Student: What is the starting design, and how does it sit? The target is a PilZ domain protein from Pseudovibrio: MIPRPKLLEIENRDFKRHACHWPVVLLTDNFNRSCVIEDISNGGCRLLINTGKLVSGDTVKIQVPTRKLSFSGKVVWLHCEEAGIKFTSKPAKL

The binder is an antibody Fv, numbered sequentially along each chain: VH: QVQLVQSGSELKKPGASVKVSCKASEYNFTDQSINWVKQAPGQGFEWMGWINTDDGEPTYAQGFTGRFVFSLDTSVSTAYLQISSLKAEDTATYYCANLHRLILAYWGQGTTVTVSS VL: DVVMTQTPPSLPVNPGEPASISCRSSQSLLDSEGKNLLHWYLQKPGQSPQLLIYKASFQQSGVPDRFSGSGSGTDFTLKISWVEAEDVGVYFCSQNIQVAVTFGGGTKLEIK

The two are predicted to dock like this:
Amino acid sequence: MIPRPKLLEIENRDFKRHACHWPVVLLTDNFNRSCVIEDISNGGCRLLINTGKLVSGDTVKIQVPTRKLSFSGKVVWLHCEEAGIKFTSKPAKL
Amino acid sequence: QVQLVQSGSELKKPGASVKVSCKASEYNFTDQSINWVKQAPGQGFEWMGWINTDDGEPTYAQGFTGRFVFSLDTSVSTAYLQISSLKAEDTATYYCANLHRLILAYWGQGTTVTVSS
Amino acid sequence: DVVMTQTPPSLPVNPGEPASISCRSSQSLLDSEGKNLLHWYLQKPGQSPQLLIYKASFQQSGVPDRFSGSGSGTDFTLKISWVEAEDVGVYFCSQNIQVAVTFGGGTKLEIK
């Protein structure tokens, strides 16, 4: 199991994280999955999600209907039922 | 290439139920979600939602959260759409389609359900 | 929801001549990476819909080079540089910039 502190240190160095509980949809090339953003920053987010078909390095989109926002990103870590996403672009309006 | 083969067309009376099948082949069924799309006679397409084929979790579009149920049988690589308490407005052709590269890339041939008294 | 307006609804064309179909969306279909989430399908008579063009301009595998897509943002065009008899059917656009997928009303292409 990869230690959590290394990934957390990278995220903390670059951006402030804000705890939240936003229901969202993760979109991949082959499936869409309802999930929750547990915290978010300008550079990324942490998802509570079924990680079964996700692989580190996957390109994803996250749609946040309640905020009318869409993010593009990349899976950077997976741990149990959590995934870390690094945003690859600025958010777009839905 | 991906193939989705749907069950045959059905004639039903109001109040009955129907279960449409969509059998997938030529790819690993649990890798790609299955979406359902309705096309009423003389009308455009209406997206009904999807089901994730790895865990069976469905998501329904607004307007399809009641009498419509998505399900799977992964042992035969088949997705199902069940419509209960059929109404005249359910008369339509129903398509399954798989998600590939963020797109509904491959579609079944459609199943026409006709609801008439 | 994103409204998709497609024109013309019917398109009679002589074999060998070009055809052009327009699709307009009620909001921009550009995603955060600059890709247009607009796709074109053909439903030939008695057949399932088949994907022709994805993300506005990319040709699906196996689709003839005479089919091309263009446009960005809210205005999109499908072009057939010369029409053949097997091109008969209903063409429609779709968008998935939002979770709720929506479709254009369709364009029936017929041979004169």
């Amino acid at each position: 199991m990869i230690p959590r502190p290394k990934l957390l240190e990278i995220e903390n160095r670059d951006f402030k994280r804000h705890a939240c509980h936003w229901p969202v949809v993760l979109l991949t090339d082959n499936f869409n999955r309802s999930c929750v953003i547990e915290d978010i920053s300008n550079g990324g987010c942490r998802l509570l999600i079924n990680t079964g078909k996700l692989v580190s390095g996957d390109t994803v989109k996250i749609q946040v209907p309640t905020r009318k926002l869409s993010f593009s990103g990349k899976v950077v870590w997976l741990h149990c039922e959590e995934a870390g996403i690094k945003f690859t672009s600025k958010p777009a309006k839905l | 290439q991906v193939q989705l083969v749907q069950s045959g067309s059905e004639l039903k009376k109001p109040g009955a139920s129907v279960k449409v099948s969509c059998k997938a082949s030529e790819y690993n069924f649990t890798d790609q979600s299955i979406n359902w799309v309705k096309q009423a006679p003389g009308q455009g397409f209406e997206w009904m939602g999807w089901i994730n084929t790895d865990d069976g979790e469905p998501t329904y579009a607004q307007g399809f959260t009641g009498r419509f149920v998505f399900s799977l049988d992964t042992s035969v690589s088949t997705a199902y759409l069940q419509i209960s308490s059929l109404k005249a407005e359910d008369t339509a052709t129903y398509y399954c389609a798989n998600l590939h590269r963020l797109i509904l890339a491959y579609w079944g041939q459609g199943t026409t359900v006709t609801v008439s008294s | 929801d994103v409204v998709m307006t497609q024109t013309p609804p019917s398109l009679p064309v002589n074999p060998g001549e070009p055809a052009s179909i327009s699709c307009r969306s009620s909001q921009s279909l550009l995603d955060s990476e600059g890709k247009n989430l607009l796709h074109w399908y053909l439903q030939k008579p008695g057949q399932s819909p088949q994907l022709l063009i994805y993300k506005a301009s990319f040709q699906q595998s196996g689709v003839p080079d005479r089919f091309s897509g263009s446009g960005s943002g809210t205005d999109f065009t499908l072009k057939i540089s010369w029409v053949e008899a097997e091109d008969v059917g209903v063409y429609f656009c779709s968008q998935n910039i939002q979770v709720a997928v929506t479709f254009g009303g369709g364009t029936k292409l017929e041979i004169k």

Tutor: The heavy chain gathers around the target's D29 to R33 stretch and reaches its N50 and K53. The light chain meets strand residues, including target V25, K61, Q63 and S72. All structures and outcomes here are model predictions, untested by experiment.

Student: Heavy D31 forms a salt bridge with target K53. What does D31T do?

Tutor: It ranks worse than the start, and the model cannot place the antibody reliably. Threonine is uncharged, so losing the attraction to lysine is the likely cause.

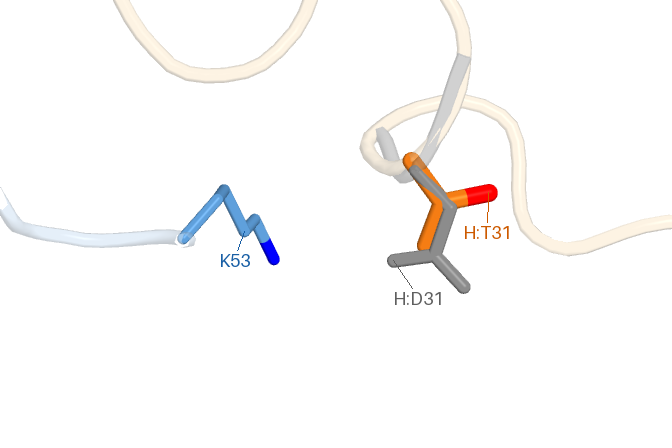
Heavy D31T beside target K53, with the old side chain gray, the new one orange and target residues blue. Here and below, any dashes link polar atoms that lie close in one sampled model; the discussion ignores those that don't recur across predictions.

Student: Heavy E57 has no consistent contact with the target. What about E57D?

Tutor: The ranking is essentially unchanged, so the start remains the current lead. Aspartate finds no lasting partner either, which probably explains why shortening the side chain matters so little.

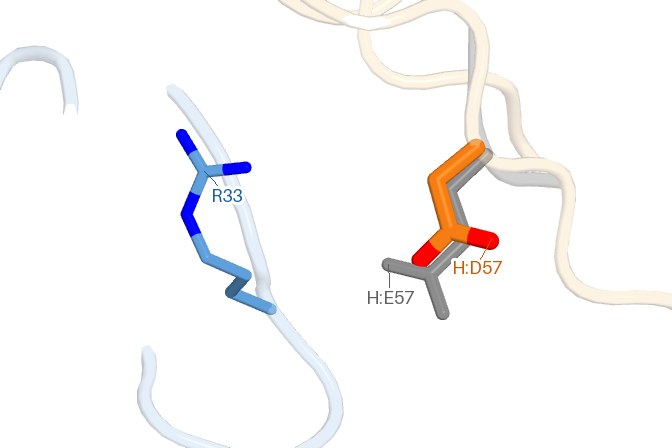
Heavy E57D with target R33.

Student: Heavy W50 rests against target V25 and N32 and hydrogen bonds to the N32 backbone. And W50F?

Tutor: By the model, it is less likely to bind, and its placement is uncertain. Phenylalanine has a smaller ring and lacks tryptophan's NH donor; either loss could matter.

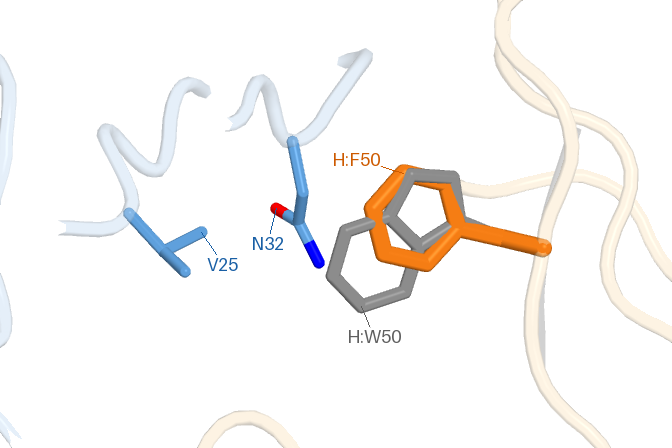
Heavy W50F with target V25 and N32.

Student: Heavy Q32 lies against target N30. How does Q32H fare?

Tutor: It ranks better and becomes the current lead. Histidine still lies against N30, while heavy H100 loses its hydrogen bond to that residue. A flat, rigid ring may fit more snugly, but the contacts do not explain the gain.

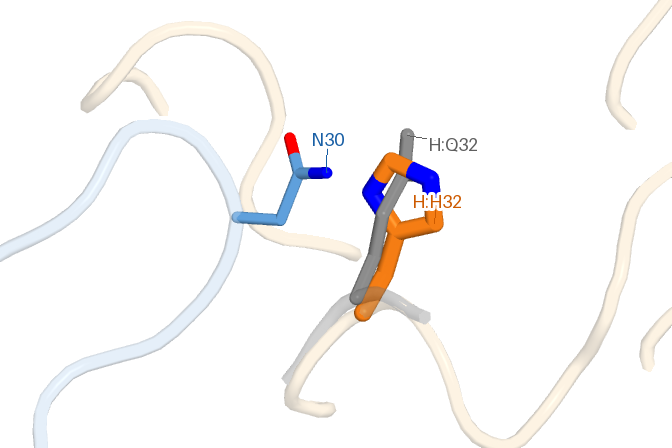
Heavy Q32H with target N30.

Student: Heavy S33 touches target F31 and makes a backbone-to-backbone hydrogen bond with target N30. What happens with S33A?

Tutor: It is inferior by the score to the current lead. Alanine keeps both contacts, so they offer no explanation. Perhaps the serine hydroxyl helps hold its own loop in shape.

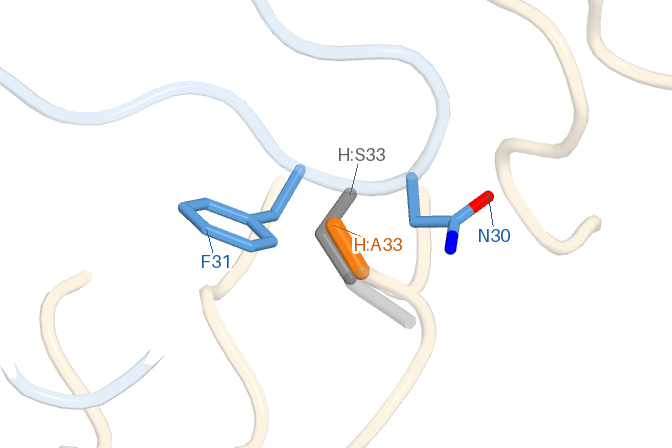
Heavy S33A with target N30 and F31.

Student: Light E33 leans on target S72. What comes of E33I?

Tutor: That variant ranks far worse, with no dependable binding arrangement predicted. Isoleucine replaces a flexible acid with a branched hydrocarbon, which may suit this polar surface poorly.

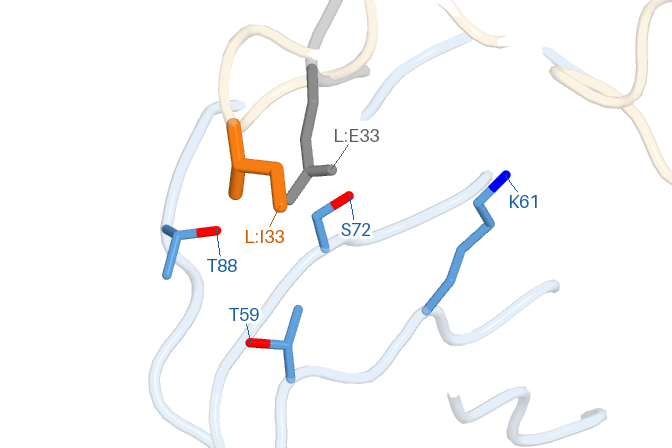
Light E33I with target T59, K61, S72 and T88.

Student: Back at heavy S33, against target N30 and F31, what about S33N?

Tutor: The model finds it much less likely to bind and cannot settle on a placement. Asparagine is polar but bigger than serine, and there may be little room where two backbones meet.

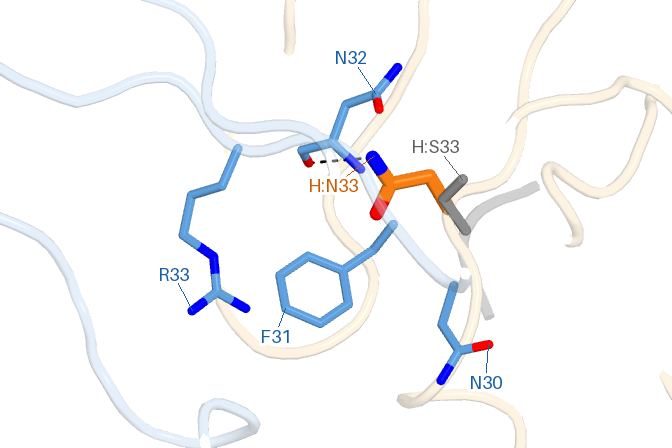
Heavy S33N with target N30, F31, N32 and R33.

Student: Heavy T30 only grazes target K53. How does T30E do?

Tutor: It ranks worse. Glutamate merely brushes target F31 and K53, forming no salt bridge, and light E33 loses contact with target S72. A nearby lysine evidently does not guarantee an added acid a partner.

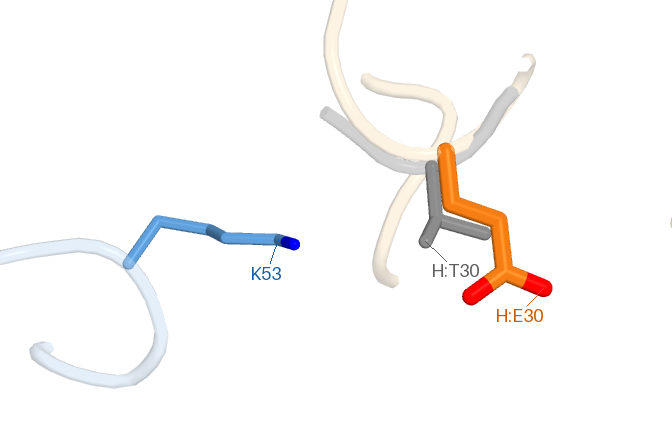
Heavy T30E with target K53.

Student: And T30W, at that same heavy position on the edge of target K53?

Tutor: By the score it is inferior, and the docking is uncertain. Glutamate and tryptophan are both larger than threonine, so this spot may prefer a compact residue.

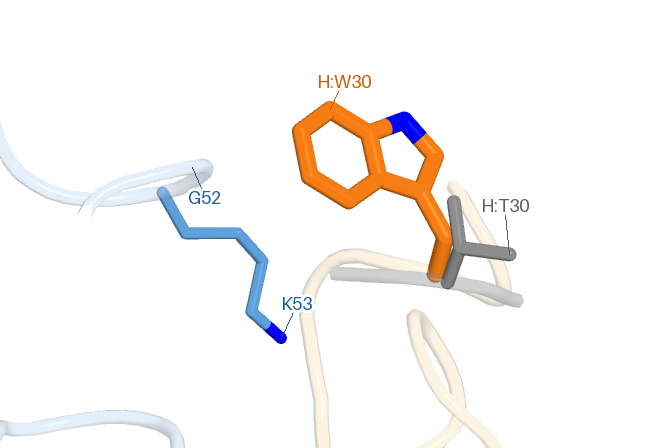
Heavy T30W with target G52 and K53.

Student: What if light E33, against target S72, takes the mutation E33Y?

Tutor: It is far less likely to bind, by the model, and has no trustworthy placement. Tyrosine and isoleucine both remove a negative charge and add hydrophobic bulk. Either could be responsible; the one contact with S72 explains little.

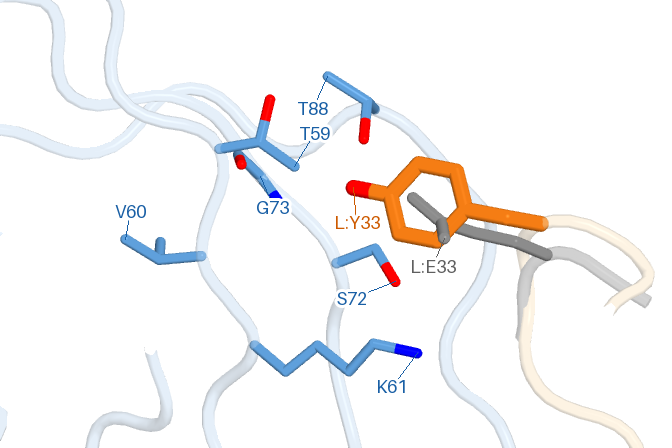
Light E33Y, laid onto the earlier design's pose, with target T59, V60, K61, S72, G73 and T88.

Student: Heavy N52 hydrogen bonds to the backbone of target N32. What does N52L do?

Tutor: It ranks much worse, leaving the antibody's position unresolved. Leucine is similar in size, but its side chain cannot hydrogen bond, which probably leaves that backbone group unsatisfied.

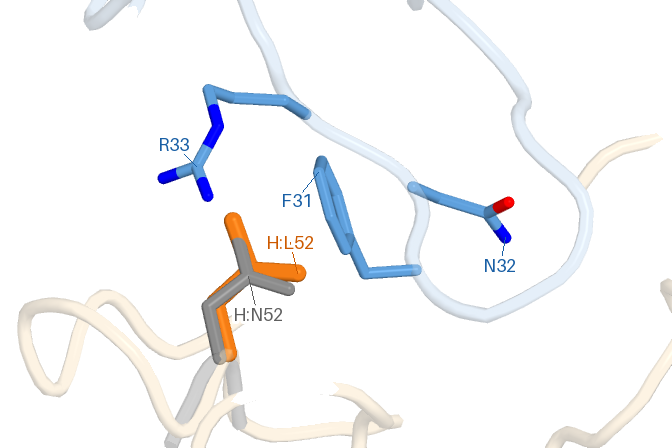
Heavy N52L, laid onto the earlier design's pose, with target F31, N32 and R33.

Student: Heavy D54 forms a salt bridge with target R33 and touches target K53. What about D54E?

Tutor: It is greatly inferior by the score, and no reliable arrangement emerges. The charge is retained, so reach is the likely issue: one extra carbon may misplace the carboxylate or crowd its neighbours.

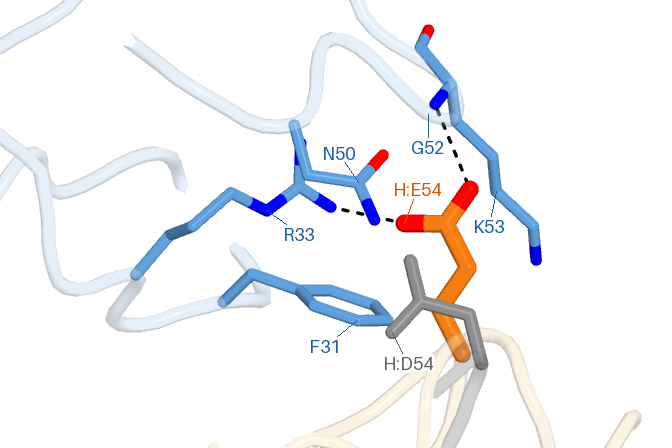
Heavy D54E with target F31, R33, N50, G52 and K53.

Student: How does S33R fare at heavy S33, where it meets target N30 and F31?

Tutor: It ranks far worse, with the placement in doubt. Long, positive arginine may crowd the site and repel target R33. Smaller alanine costs less than either larger replacement, suggesting a tight space that serine fits best.

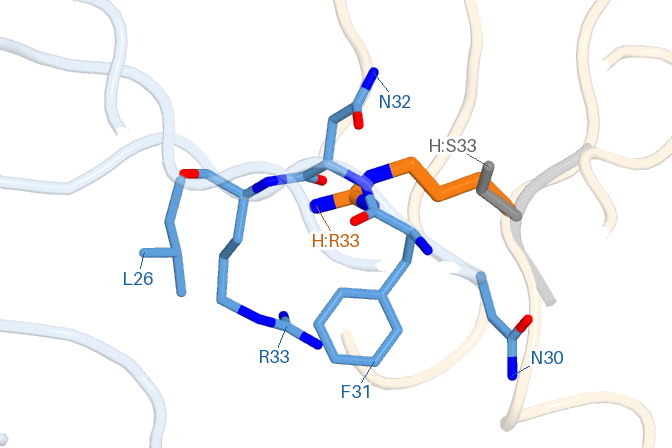
Heavy S33R, laid onto the earlier design's pose, with target L26, N30, F31, N32 and R33.

Student: Heavy D55 has a salt bridge to target R33 and a hydrogen bond to target N50. And D55N?

Tutor: Predicted binding becomes much less likely, and the model has no firm docking for it. Asparagine keeps the shape but drops the charge, which points to the salt bridge as important.

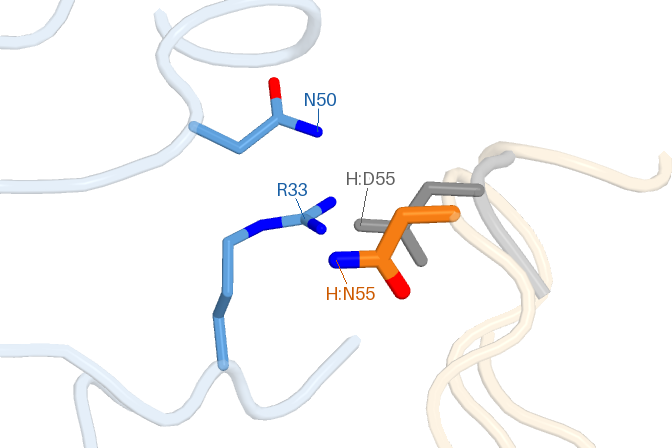
Heavy D55N with target R33 and N50.

Student: Heavy L102 sits against target L27, T28 and D29, with a backbone-to-backbone hydrogen bond to D29. What does L102Q do?

Tutor: It is far superior by the score and becomes the current lead. Glutamine keeps the L27 contact and the D29 bond, and adds hydrogen bonds to target N32 and the backbones of target T28 and F31. Its amide can both donate and accept, probably satisfying polar groups that leucine could not.

Elsewhere, heavy N52 and D54 now touch target F31, and heavy R101 gains a backbone hydrogen bond to target N30. Light S32 loses its bond to target S89, and light E33 its contact with target S72, so those particular contacts seem dispensable.

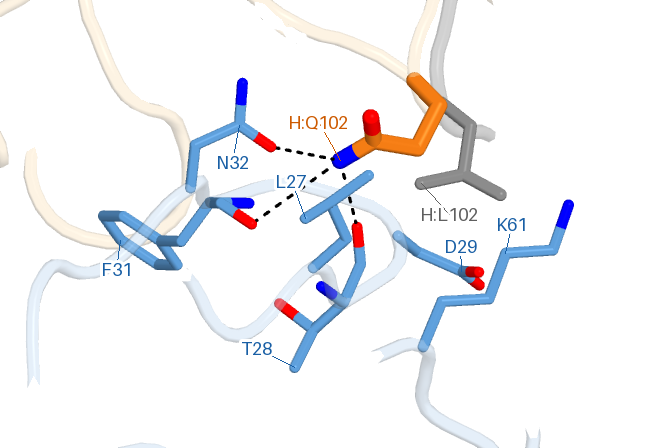
Heavy L102Q with target L27, T28, D29, F31, N32 and K61.

Student: Which design is best overall?

Tutor: The one carrying heavy Q32H+L102Q, which ranks far better than the start and has a confidently predicted interface: VH: QVQLVQSGSELKKPGASVKVSCKASEYNFTDHSINWVKQAPGQGFEWMGWINTDDGEPTYAQGFTGRFVFSLDTSVSTAYLQISSLKAEDTATYYCANLHRQILAYWGQGTTVTVSS VL: DVVMTQTPPSLPVNPGEPASISCRSSQSLLDSEGKNLLHWYLQKPGQSPQLLIYKASFQQSGVPDRFSGSGSGTDFTLKISWVEAEDVGVYFCSQNIQVAVTFGGGTKLEIK

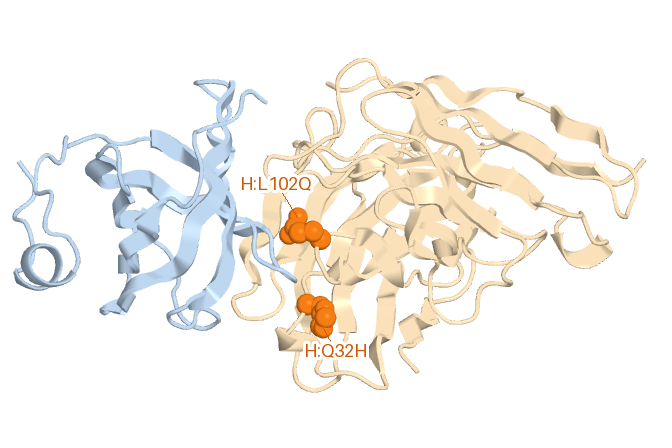
The whole final complex, with the target pale blue, the binder pale orange and side chains that differ from the start as orange spheres.

Student: So what does this target want from a binder?

Tutor: The predictions favor hydrogen-bonding partners for the target's T28 to N32 stretch, especially its backbone. On the heavy chain, that means glutamine at 102, tryptophan at 50, asparagine at 52 and a small serine at 33, with histidine at 32 against target N30. They also favor aspartates at heavy 31, 54 and 55, facing target K53 and R33.

On the light chain, D31 pairs with target K61, and the I97 and V99 backbones bond to target Q63, though no variant probes these. Glutamate is preferred at light 33, for reasons that remain unclear.

The changes to avoid, by these predictions, are neutralizing heavy D31 or D55, lengthening heavy D54, enlarging heavy 30 or 33, removing side-chain hydrogen bonding at heavy 50 or 52, and placing hydrophobic bulk at light 33.